The target is the hydrogenase maturation nickel metallochaperone HypA from Anaerolineae.

Target sequence: MDRHEQVVRQLVSQACEQANGKPVLEVWLAVALCAELDDKNLHFYWDKWAAGTPCHGAKLHVRQVKYIQECPQCGHIFPANDLHEPCPECNTRHSATLVGEDCVLLERIATYEGR

Starting binder sequence: NSSNFSPGTRARLQPQIRTTLDAREAVLRRNGVSTRRVGAALRGEGGPPEAQAEVAHALTMLAYRRTSDPEMKRDLERVLDMVDALERDIKAAN

Folding the sequences together gives this model.
Amino acid sequence: MDRHEQVVRQLVSQACEQANGKPVLEVWLAVALCAELDDKNLHFYWDKWAAGTPCHGAKLHVRQVKYIQECPQCGHIFPANDLHEPCPECNTRHSATLVGEDCVLLERIATYEGR
Amino acid sequence: NSSNFSPGTRARLQPQIRTTLDAREAVLRRNGVSTRRVGAALRGEGGPPEAQAEVAHALTMLAYRRTSDPEMKRDLERVLDMVDALERDIKAAN
């Protein structure tokens, strides 16, 4: 099974569980650089596996995310393409990663609440 | 390179970011989001506007995941929407 398909099946399941029976209108995914997953294939498999579920027809937002790091020396927070990039303010290495090490994250969903 | 924007473009976008964060400061502060670091982006202290918007999104998302209060989550969703719109405007200005 394709890596994109495996990931999407799990994400659709997670979104449907979070929706708790309500129709899902929108879904937001964060895809880390390390995941090596592409937007086009994620959309393709999402449409396939969302069909017949509360997620059917939901607008899918895919965000490719960099590492977001915090400098231990000066506290500057910055995006990085590489875990070893030095702090752009003080050139200190070995920053702590705040975000971007999860391969794929379901960030949020929007559901129909009834008006 | 390190700045994808003319000084005039940066000047137009920074007040929009500041207004968004000021309107949501109390919510962000209660949730541990550092408004000082996002404020540094408004003053151009943290690098190019794209990088500062990425940081703002990440910090807001971390707070969003920590809170279980539905009203707080809705307010943070509004901030996420504003940052996403700002990112699109930044990219379109290039």
């Amino acid at each position: 099974m394709d890596r994109h398909e495996q990931v999407v099946r799990q994400l659709v399941s997670q979104a449907c569980e979070q929706a708790n029976g309500k129709p899902v209108l929108e879904v937001w995914l964060a895809v880390a650089l390390c995941a090596e997953l592409d937007d086009k294939n994620l959309h393709f498999y999402w449409d396939k596996w969302a069909a017949g579920t509360p997620c059917h027809g939901a607008k899918l937002h895919v965000r490719q995310v960099k590492y977001i790091q915090e400098c231990p020396q000066c506290g500057h927070i910055f995006p990085a393409n590489d875990l070893h990039e030095p702090c752009p303010e003080c050139n200190t290495r070995h920053s702590a990663t705040l975000v971007g090490e999860d391969c794929v994250l379901l960030e949020r969903i929007a559901t129909y609440e009834g008006r | 390179n390190s700045s994808n924007f003319s000084p005039g473009t940066r000047a137009r976008l920074q007040p929009q970011i500041r207004t968004t964060l000021d309107a949501r400061e109390a919510v962000l502060r209660r949730n541990g989001v550092s408004t000082r670091r996002v404020g540094a982006a408004l003053r151009g202290e943290g690098g190019p506007p794209e990088a500062q918007a990425e940081v703002a999104h990440a910090l807001t998302m971390l707070a969003y995941r920590r809170t279980s209060d539905p009203e707080m989550k809705r307010d943070l969703e509004r901030v996420l929407d504003m940052v996403d719109a700002l990112e699109r405007d930044i990219k379109a200005a290039n």

All structures and binding effects here are model predictions, so experiments might show something different.

Problem: The binder's Ala51 rests against the target's Pro79, Ala58 against Ile68 and Val99, and Tyr64 against Arg108. Is predicted binding lower or higher after A51Y/A58V/Y64L, three changes in helix 3?

Solution: Much lower. The model can no longer place the binder reliably. Larger side chains may not fit where the alanines sit, and leucine lacks the ring that lay against Arg108, but this step cannot separate those effects. The starting design remains the current lead.

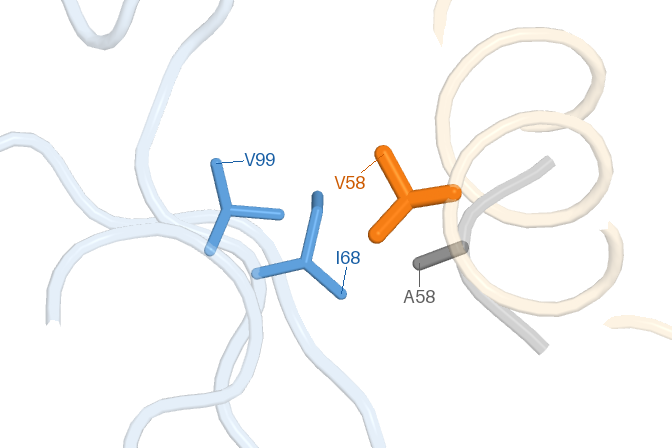
A58V beside the target's Ile68 and Val99, with the old side chain gray, the new one orange and target residues blue. Here and below, any dashes link polar atoms that lie close in one sampled model; the discussion ignores those that don't recur across predictions.

Problem: Asp81, in the binder's helix 4, forms a salt bridge with the target's Arg108. Is the D81Y variant predicted to be the better binder?

Solution: No, it is predicted to be far worse, with no dependable bound arrangement. Tyrosine removes the negative charge and adds a bulky ring, which suggests that this spot needs a compact partner for the arginine.

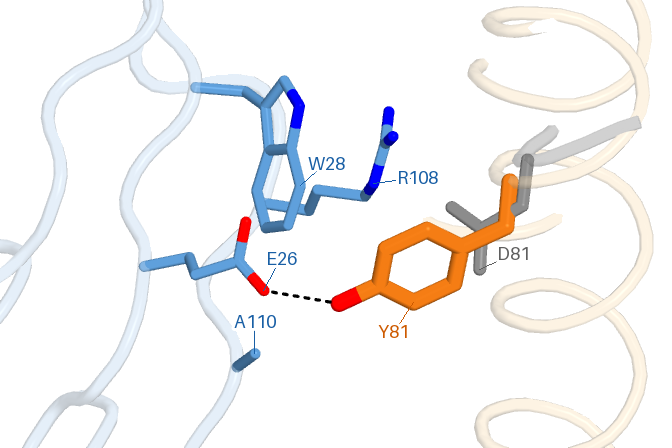
D81Y with the target's Glu26, Trp28, Arg108 and Ala110.

Problem: The binder's Met61 and Tyr64 lie against the target's Glu107 and Arg108, respectively, while Glu87 in helix 4 pairs with the target's Arg63. Would you expect M61I/Y64T/E87F to destabilise the complex?

Solution: Yes, the complex is predicted to be greatly destabilised, and its geometry becomes uncertain. Phenylalanine cannot form a salt bridge, and isoleucine and threonine branch close to the backbone, which suits a helix less well. Any of these could contribute.

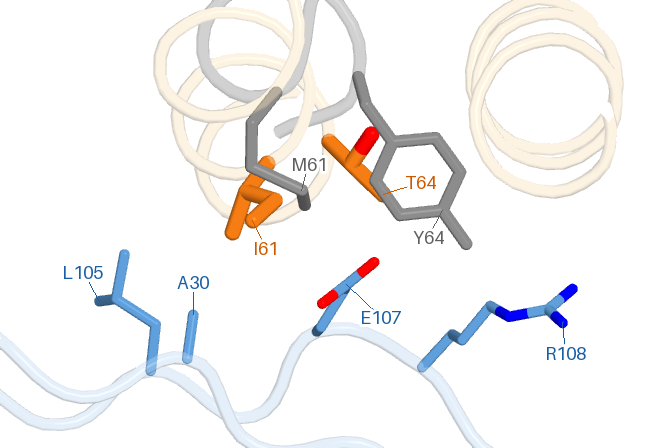
M61I and Y64T near the target's Ala30, Leu105, Glu107 and Arg108.

Problem: The binder's loop residue Glu45 grazes the target's His76. In helix 3, Glu54 touches Pro79 and forms a salt bridge with Lys66, and Leu62 meets Val99. Does E45D/E54K/L62V disrupt the predicted association?

Solution: Yes, severely, and the model finds no trustworthy way to dock the variant. Putting lysine opposite the target's Lys66 plausibly turns attraction into repulsion, though shortening the other two side chains may also matter.

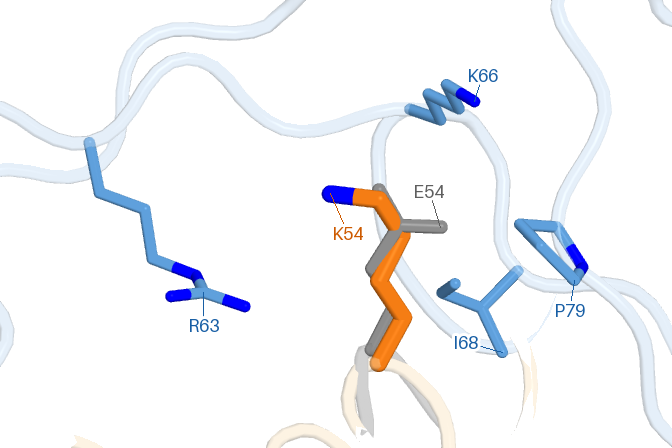
E54K, laid onto the earlier design's pose, with the target's Arg63, Lys66, Ile68 and Pro79.

Problem: Gly46, in a binder loop, makes only glancing contact with the target's His76. Does G46S make this a better binder in the model?

Solution: Yes, it does, and it becomes the current lead. Ser46 only brushes His76 and Glu89. Elsewhere, the binder's His57 gains a hydrogen bond to Glu107, while its Arg37 loses contact with Ile77 and its Asp84 loses a salt bridge to Arg63. Serine may restrain the flexible loop, but the contacts offer no clear explanation.

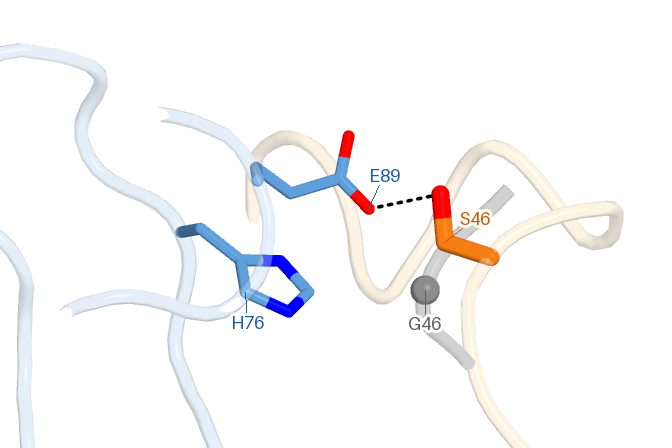
G46S with the target's His76 and Glu89.

Problem: Arg36, in helix 2 of the current lead, forms a salt bridge with the target's Glu70. Is predicted binding lower or higher after R36H?

Solution: Neither; it is essentially the same. His36 has no lasting contact with the target, but the neighbouring Arg37 now leans on Ile77 and Leu98, which may offset the lost bridge. The change is not kept.

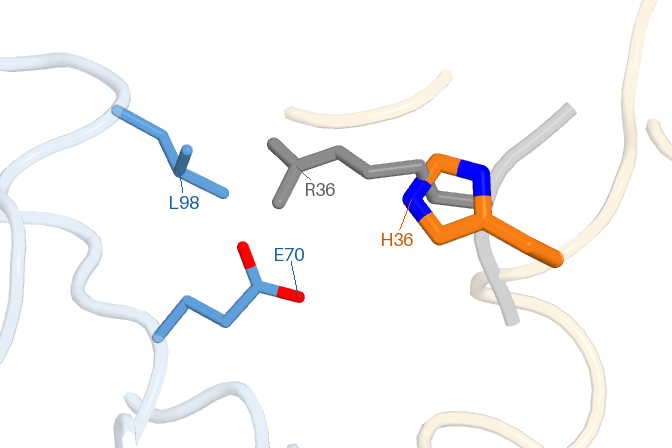
R36H with the target's Glu70 and Leu98.

Problem: The binder's Thr19 in helix 1, Leu42 in helix 2 and Gly47 in a loop have no persistent target contacts. Is the T19E/L42K/G47Q variant predicted to be the better binder?

Solution: Yes, it is predicted to be better, and all three changes are carried forward. Gln47 reaches the target's His76, while Glu19 and Lys42 stay out of contact. The binder's Arg37 settles against Ile77 and Leu98, and its Ala40 against Ile77. Fuller coverage of this target strand may explain the gain, although no single change can be credited.

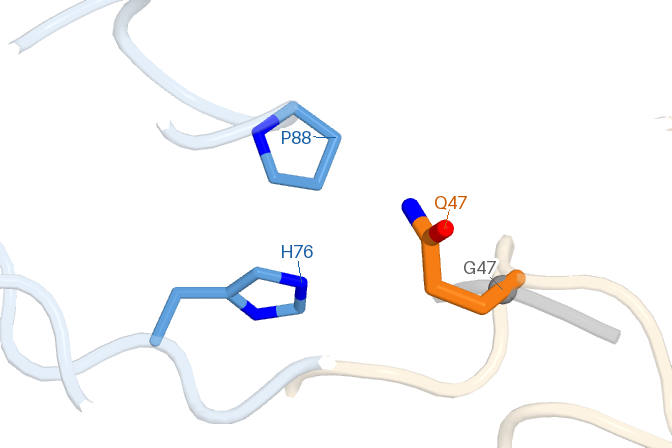
G47Q with the target's His76 and Pro88.

Problem: His57, in the binder's helix 3, lies against the target's Arg63 and hydrogen-bonds to both it and Glu107. Would you expect H57D to destabilise the complex?

Solution: Yes, the predicted destabilisation is large, leaving no reliable binding position. Aspartate might seem a good match for Arg63, but it also brings negative charge near Glu107. A ring able to donate and accept hydrogen bonds probably serves these oppositely charged neighbours better.

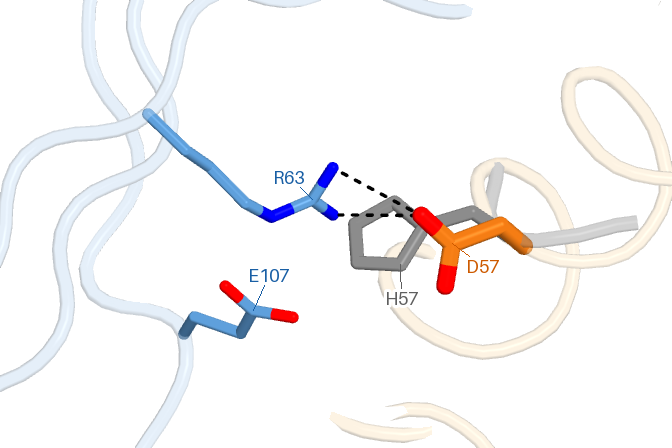
H57D with the target's Arg63 and Glu107.

Problem: Thr20, in the binder's helix 1, has no regular contact with the target. Does T20I disrupt the predicted association?

Solution: No, association is essentially unaffected. Ile20 also stays off the interface, which likely explains the indifference. The binder's Arg65 loses its contact with Leu105 at no evident cost. The current lead stands.

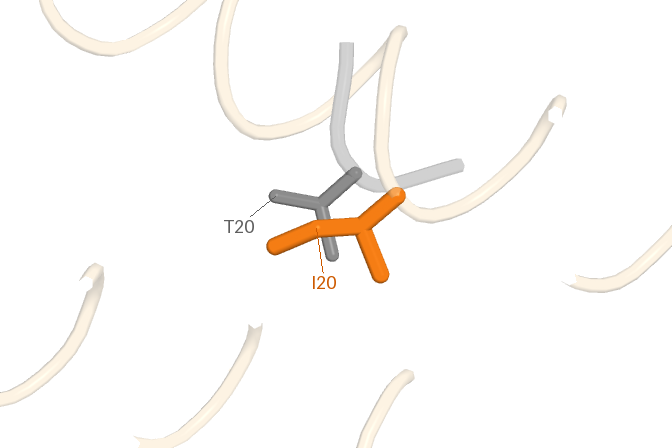
T20I, with no target residue close enough to be drawn.

Problem: Ala40, in the binder's helix 2, sits against the target's Ile77. Does A40V make this a better binder in the model?

Solution: No, a worse one. Val40 touches His76 as well as Ile77, so more contact is not necessarily better. Its branched side chain may crowd the target strand or sit less comfortably in the helix. Alanine stays.

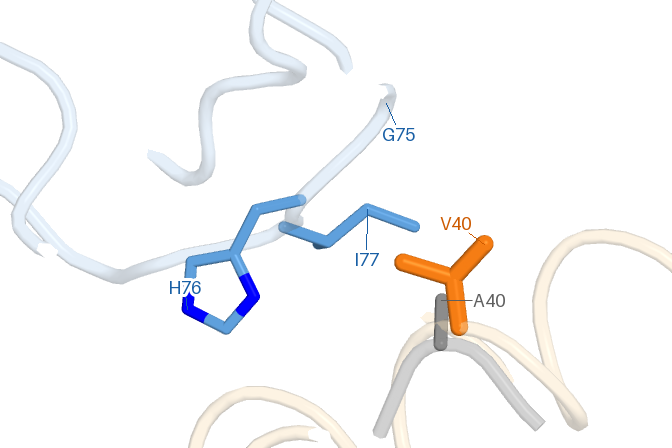
A40V with the target's Gly75, His76 and Ile77.

Problem: The binder's Arg36 pairs with the target's Glu70, Met61 lies along Glu107, and Glu77 in helix 4 skims Arg108 and Ile109. Is predicted binding lower or higher after R36Q/M61Q/E77N?

Solution: Lower, despite new hydrogen bonds. Gln61 still lies along Glu107 and bonds to its backbone, Asn77 bonds to Arg108, and the binder's Gln47 bonds to Glu89. However, Gln36 lets go of the target, and the binder's Glu87 loses its bridge to Arg63. The new bonds may not repay the lost charge pairs, though R36H suggests that losing Arg36 alone can be tolerated.

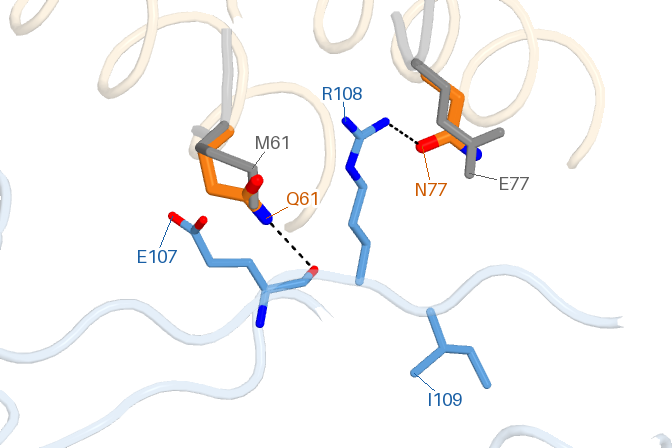
M61Q and E77N with the target's Glu107, Arg108 and Ile109.

Problem: The binder's Arg37 pairs with the target's Glu70 and touches Ile77 and Leu98. Ala58 nestles against Ile68 and Val99, and Asp81 pairs with Arg108. Is the R37E/A58L/D81E variant predicted to be the better binder?

Solution: No, it is predicted to be far worse, and no credible complex emerges. Glu37 would face a like charge, Leu58 may overfill its space, and Glu81 keeps its charge but alters its reach. Their separate effects are unknown.

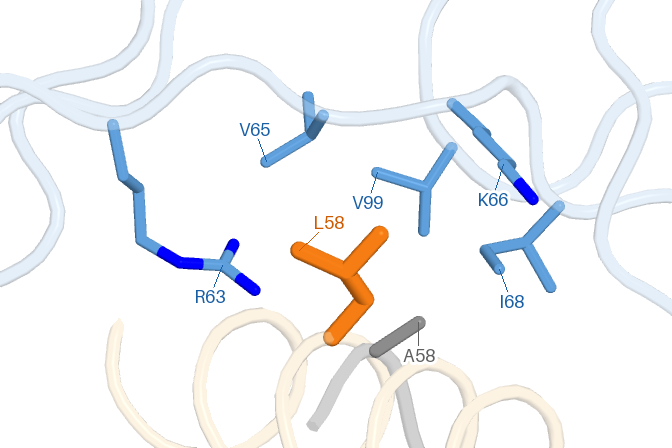
A58L among the target's Arg63, Val65, Lys66, Ile68 and Val99.

Problem: The binder's Phe5 in a loop, Arg24 in helix 1 and Gly39 in helix 2 all lack sustained target contacts. Would you expect F5L/R24L/G39A to destabilise the complex?

Solution: No, the complex is predicted to be stabilised, and this variant becomes the current lead. None of the new residues engages the target, so contacts do not explain the gain. Alanine favours a helix more than glycine does, making a steadier binder fold one possibility.

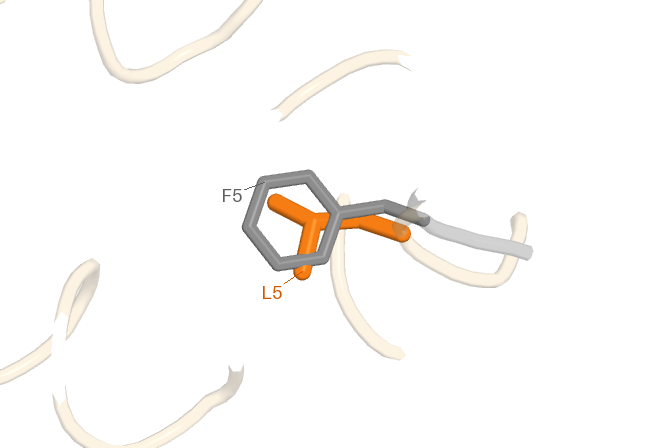
F5L, with no target residue near enough to be drawn.

Problem: Ser68, in a binder loop, makes no consistent contact with the target. Does S68K disrupt the predicted association?

Solution: No, association is about the same. Lys68 finds no steady partner on the target either, so its added charge probably matters little. The change is not kept.

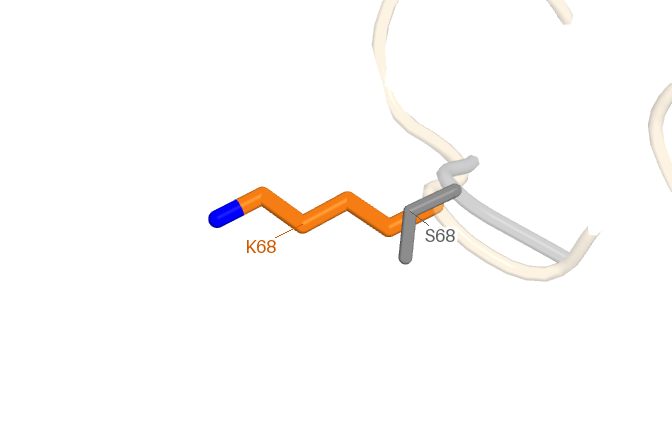
S68K, with no target residue within drawing range.

Problem: The binder's Arg37 engages the target's Glu70, Ile77 and Leu98. Glu54 pairs with Lys66 and touches Pro79, and Arg65 in helix 3 rests on Leu105. Does R37K/E54L/R65Y make this a better binder in the model?

Solution: No, a far worse one. Lys37 preserves the arginine's contacts, and Tyr65 still meets Leu105. Leu54 keeps Pro79 but loses Lys66 altogether. That broken salt bridge is the most visible suspect, although the other changes may share the cost.

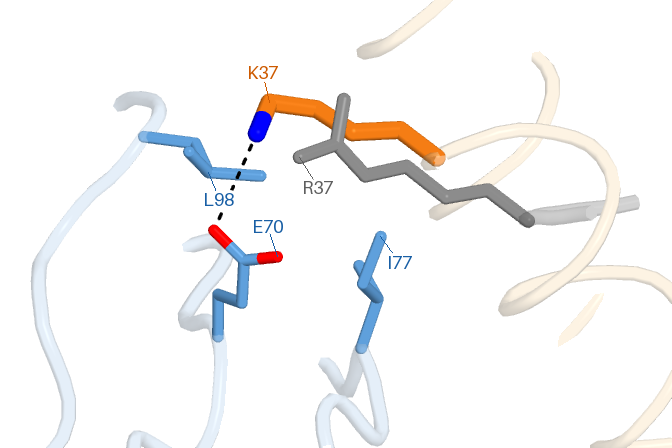
R37K with the target's Glu70, Ile77 and Leu98.

Problem: The binder's Arg37 and Glu54 form salt bridges with the target's Glu70 and Lys66, respectively, and His57 hydrogen-bonds to Arg63 and Glu107. Is predicted binding lower or higher after R37N/E54M/H57Y?

Solution: Lower. Asn37 retains only Ile77, and Met54 touches Lys66 and Pro79 without a charge pair. Tyr57 lies against Arg63 and Glu107 but bonds only to the latter. The binder's Gln47 gains contact with Pro88 while losing a hydrogen bond to Ile77's backbone, and its Leu59 also parts from Ile77. Surface contact seemingly fails to replace the lost polar interactions, and the current lead stands.

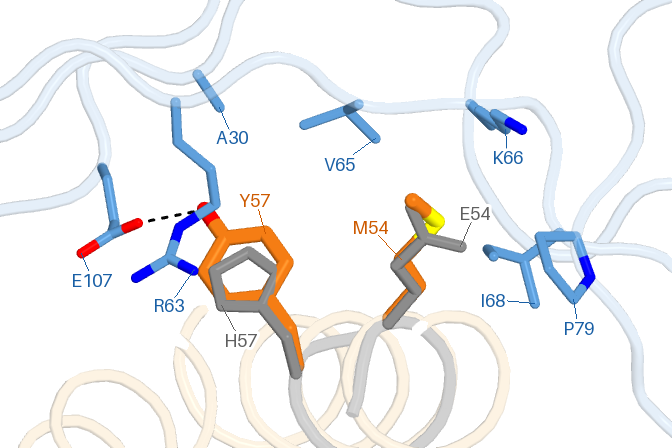
H57Y and E54M with the target's Ala30, Arg63, Val65, Lys66, Ile68, Pro79 and Glu107.

The best design overall carries F5L/T19E/R24L/G39A/L42K/G46S/G47Q. It is predicted to bind far better than the starting design, with a confidently modelled interface.

Final binder sequence: NSSNLSPGTRARLQPQIRETLDALEAVLRRNGVSTRRVAAAKRGESQPPEAQAEVAHALTMLAYRRTSDPEMKRDLERVLDMVDALERDIKAAN

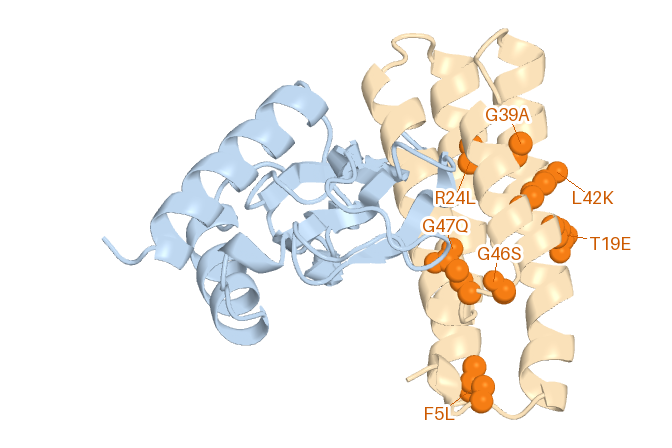
The final complex, with the target pale blue, the binder pale orange and side chains that differ from the start as orange spheres.

Against this target, the predictions favour a closely fitting nonpolar centre on the binder's helix 3. Small Ala51 meets the target's Pro79, and Ala58 meets Ile68 and Val99. Val55, Leu59 and Leu62 together cover Ile77, Phe78, Leu98 and Val99, while Met61 and Tyr64 lie along Glu107 and Arg108.

Around that centre, they favour complementary charges: the binder's Arg36 and Arg37 opposite Glu70, Glu54 opposite Lys66, Asp81 and Asp84 opposite Arg108, and Glu87 opposite Arg63. His57 supplies a hydrogen-bonding ring between Arg63 and Glu107. Near the target's His76 and Ile77, the preferred design has a small Ala40 and polar Ser46 and Gln47 in place of loop glycines.

The clearest changes to avoid, each predicted to hurt on its own, are aspartate at binder position 57, tyrosine at 81 and valine at 40. Enlarging Ala58, replacing Tyr64 and removing the charge of Glu54 also look unfavourable, though they appear only in combinations. The predicted gains all come from the rim of the interface or away from it, with the central side chains left intact.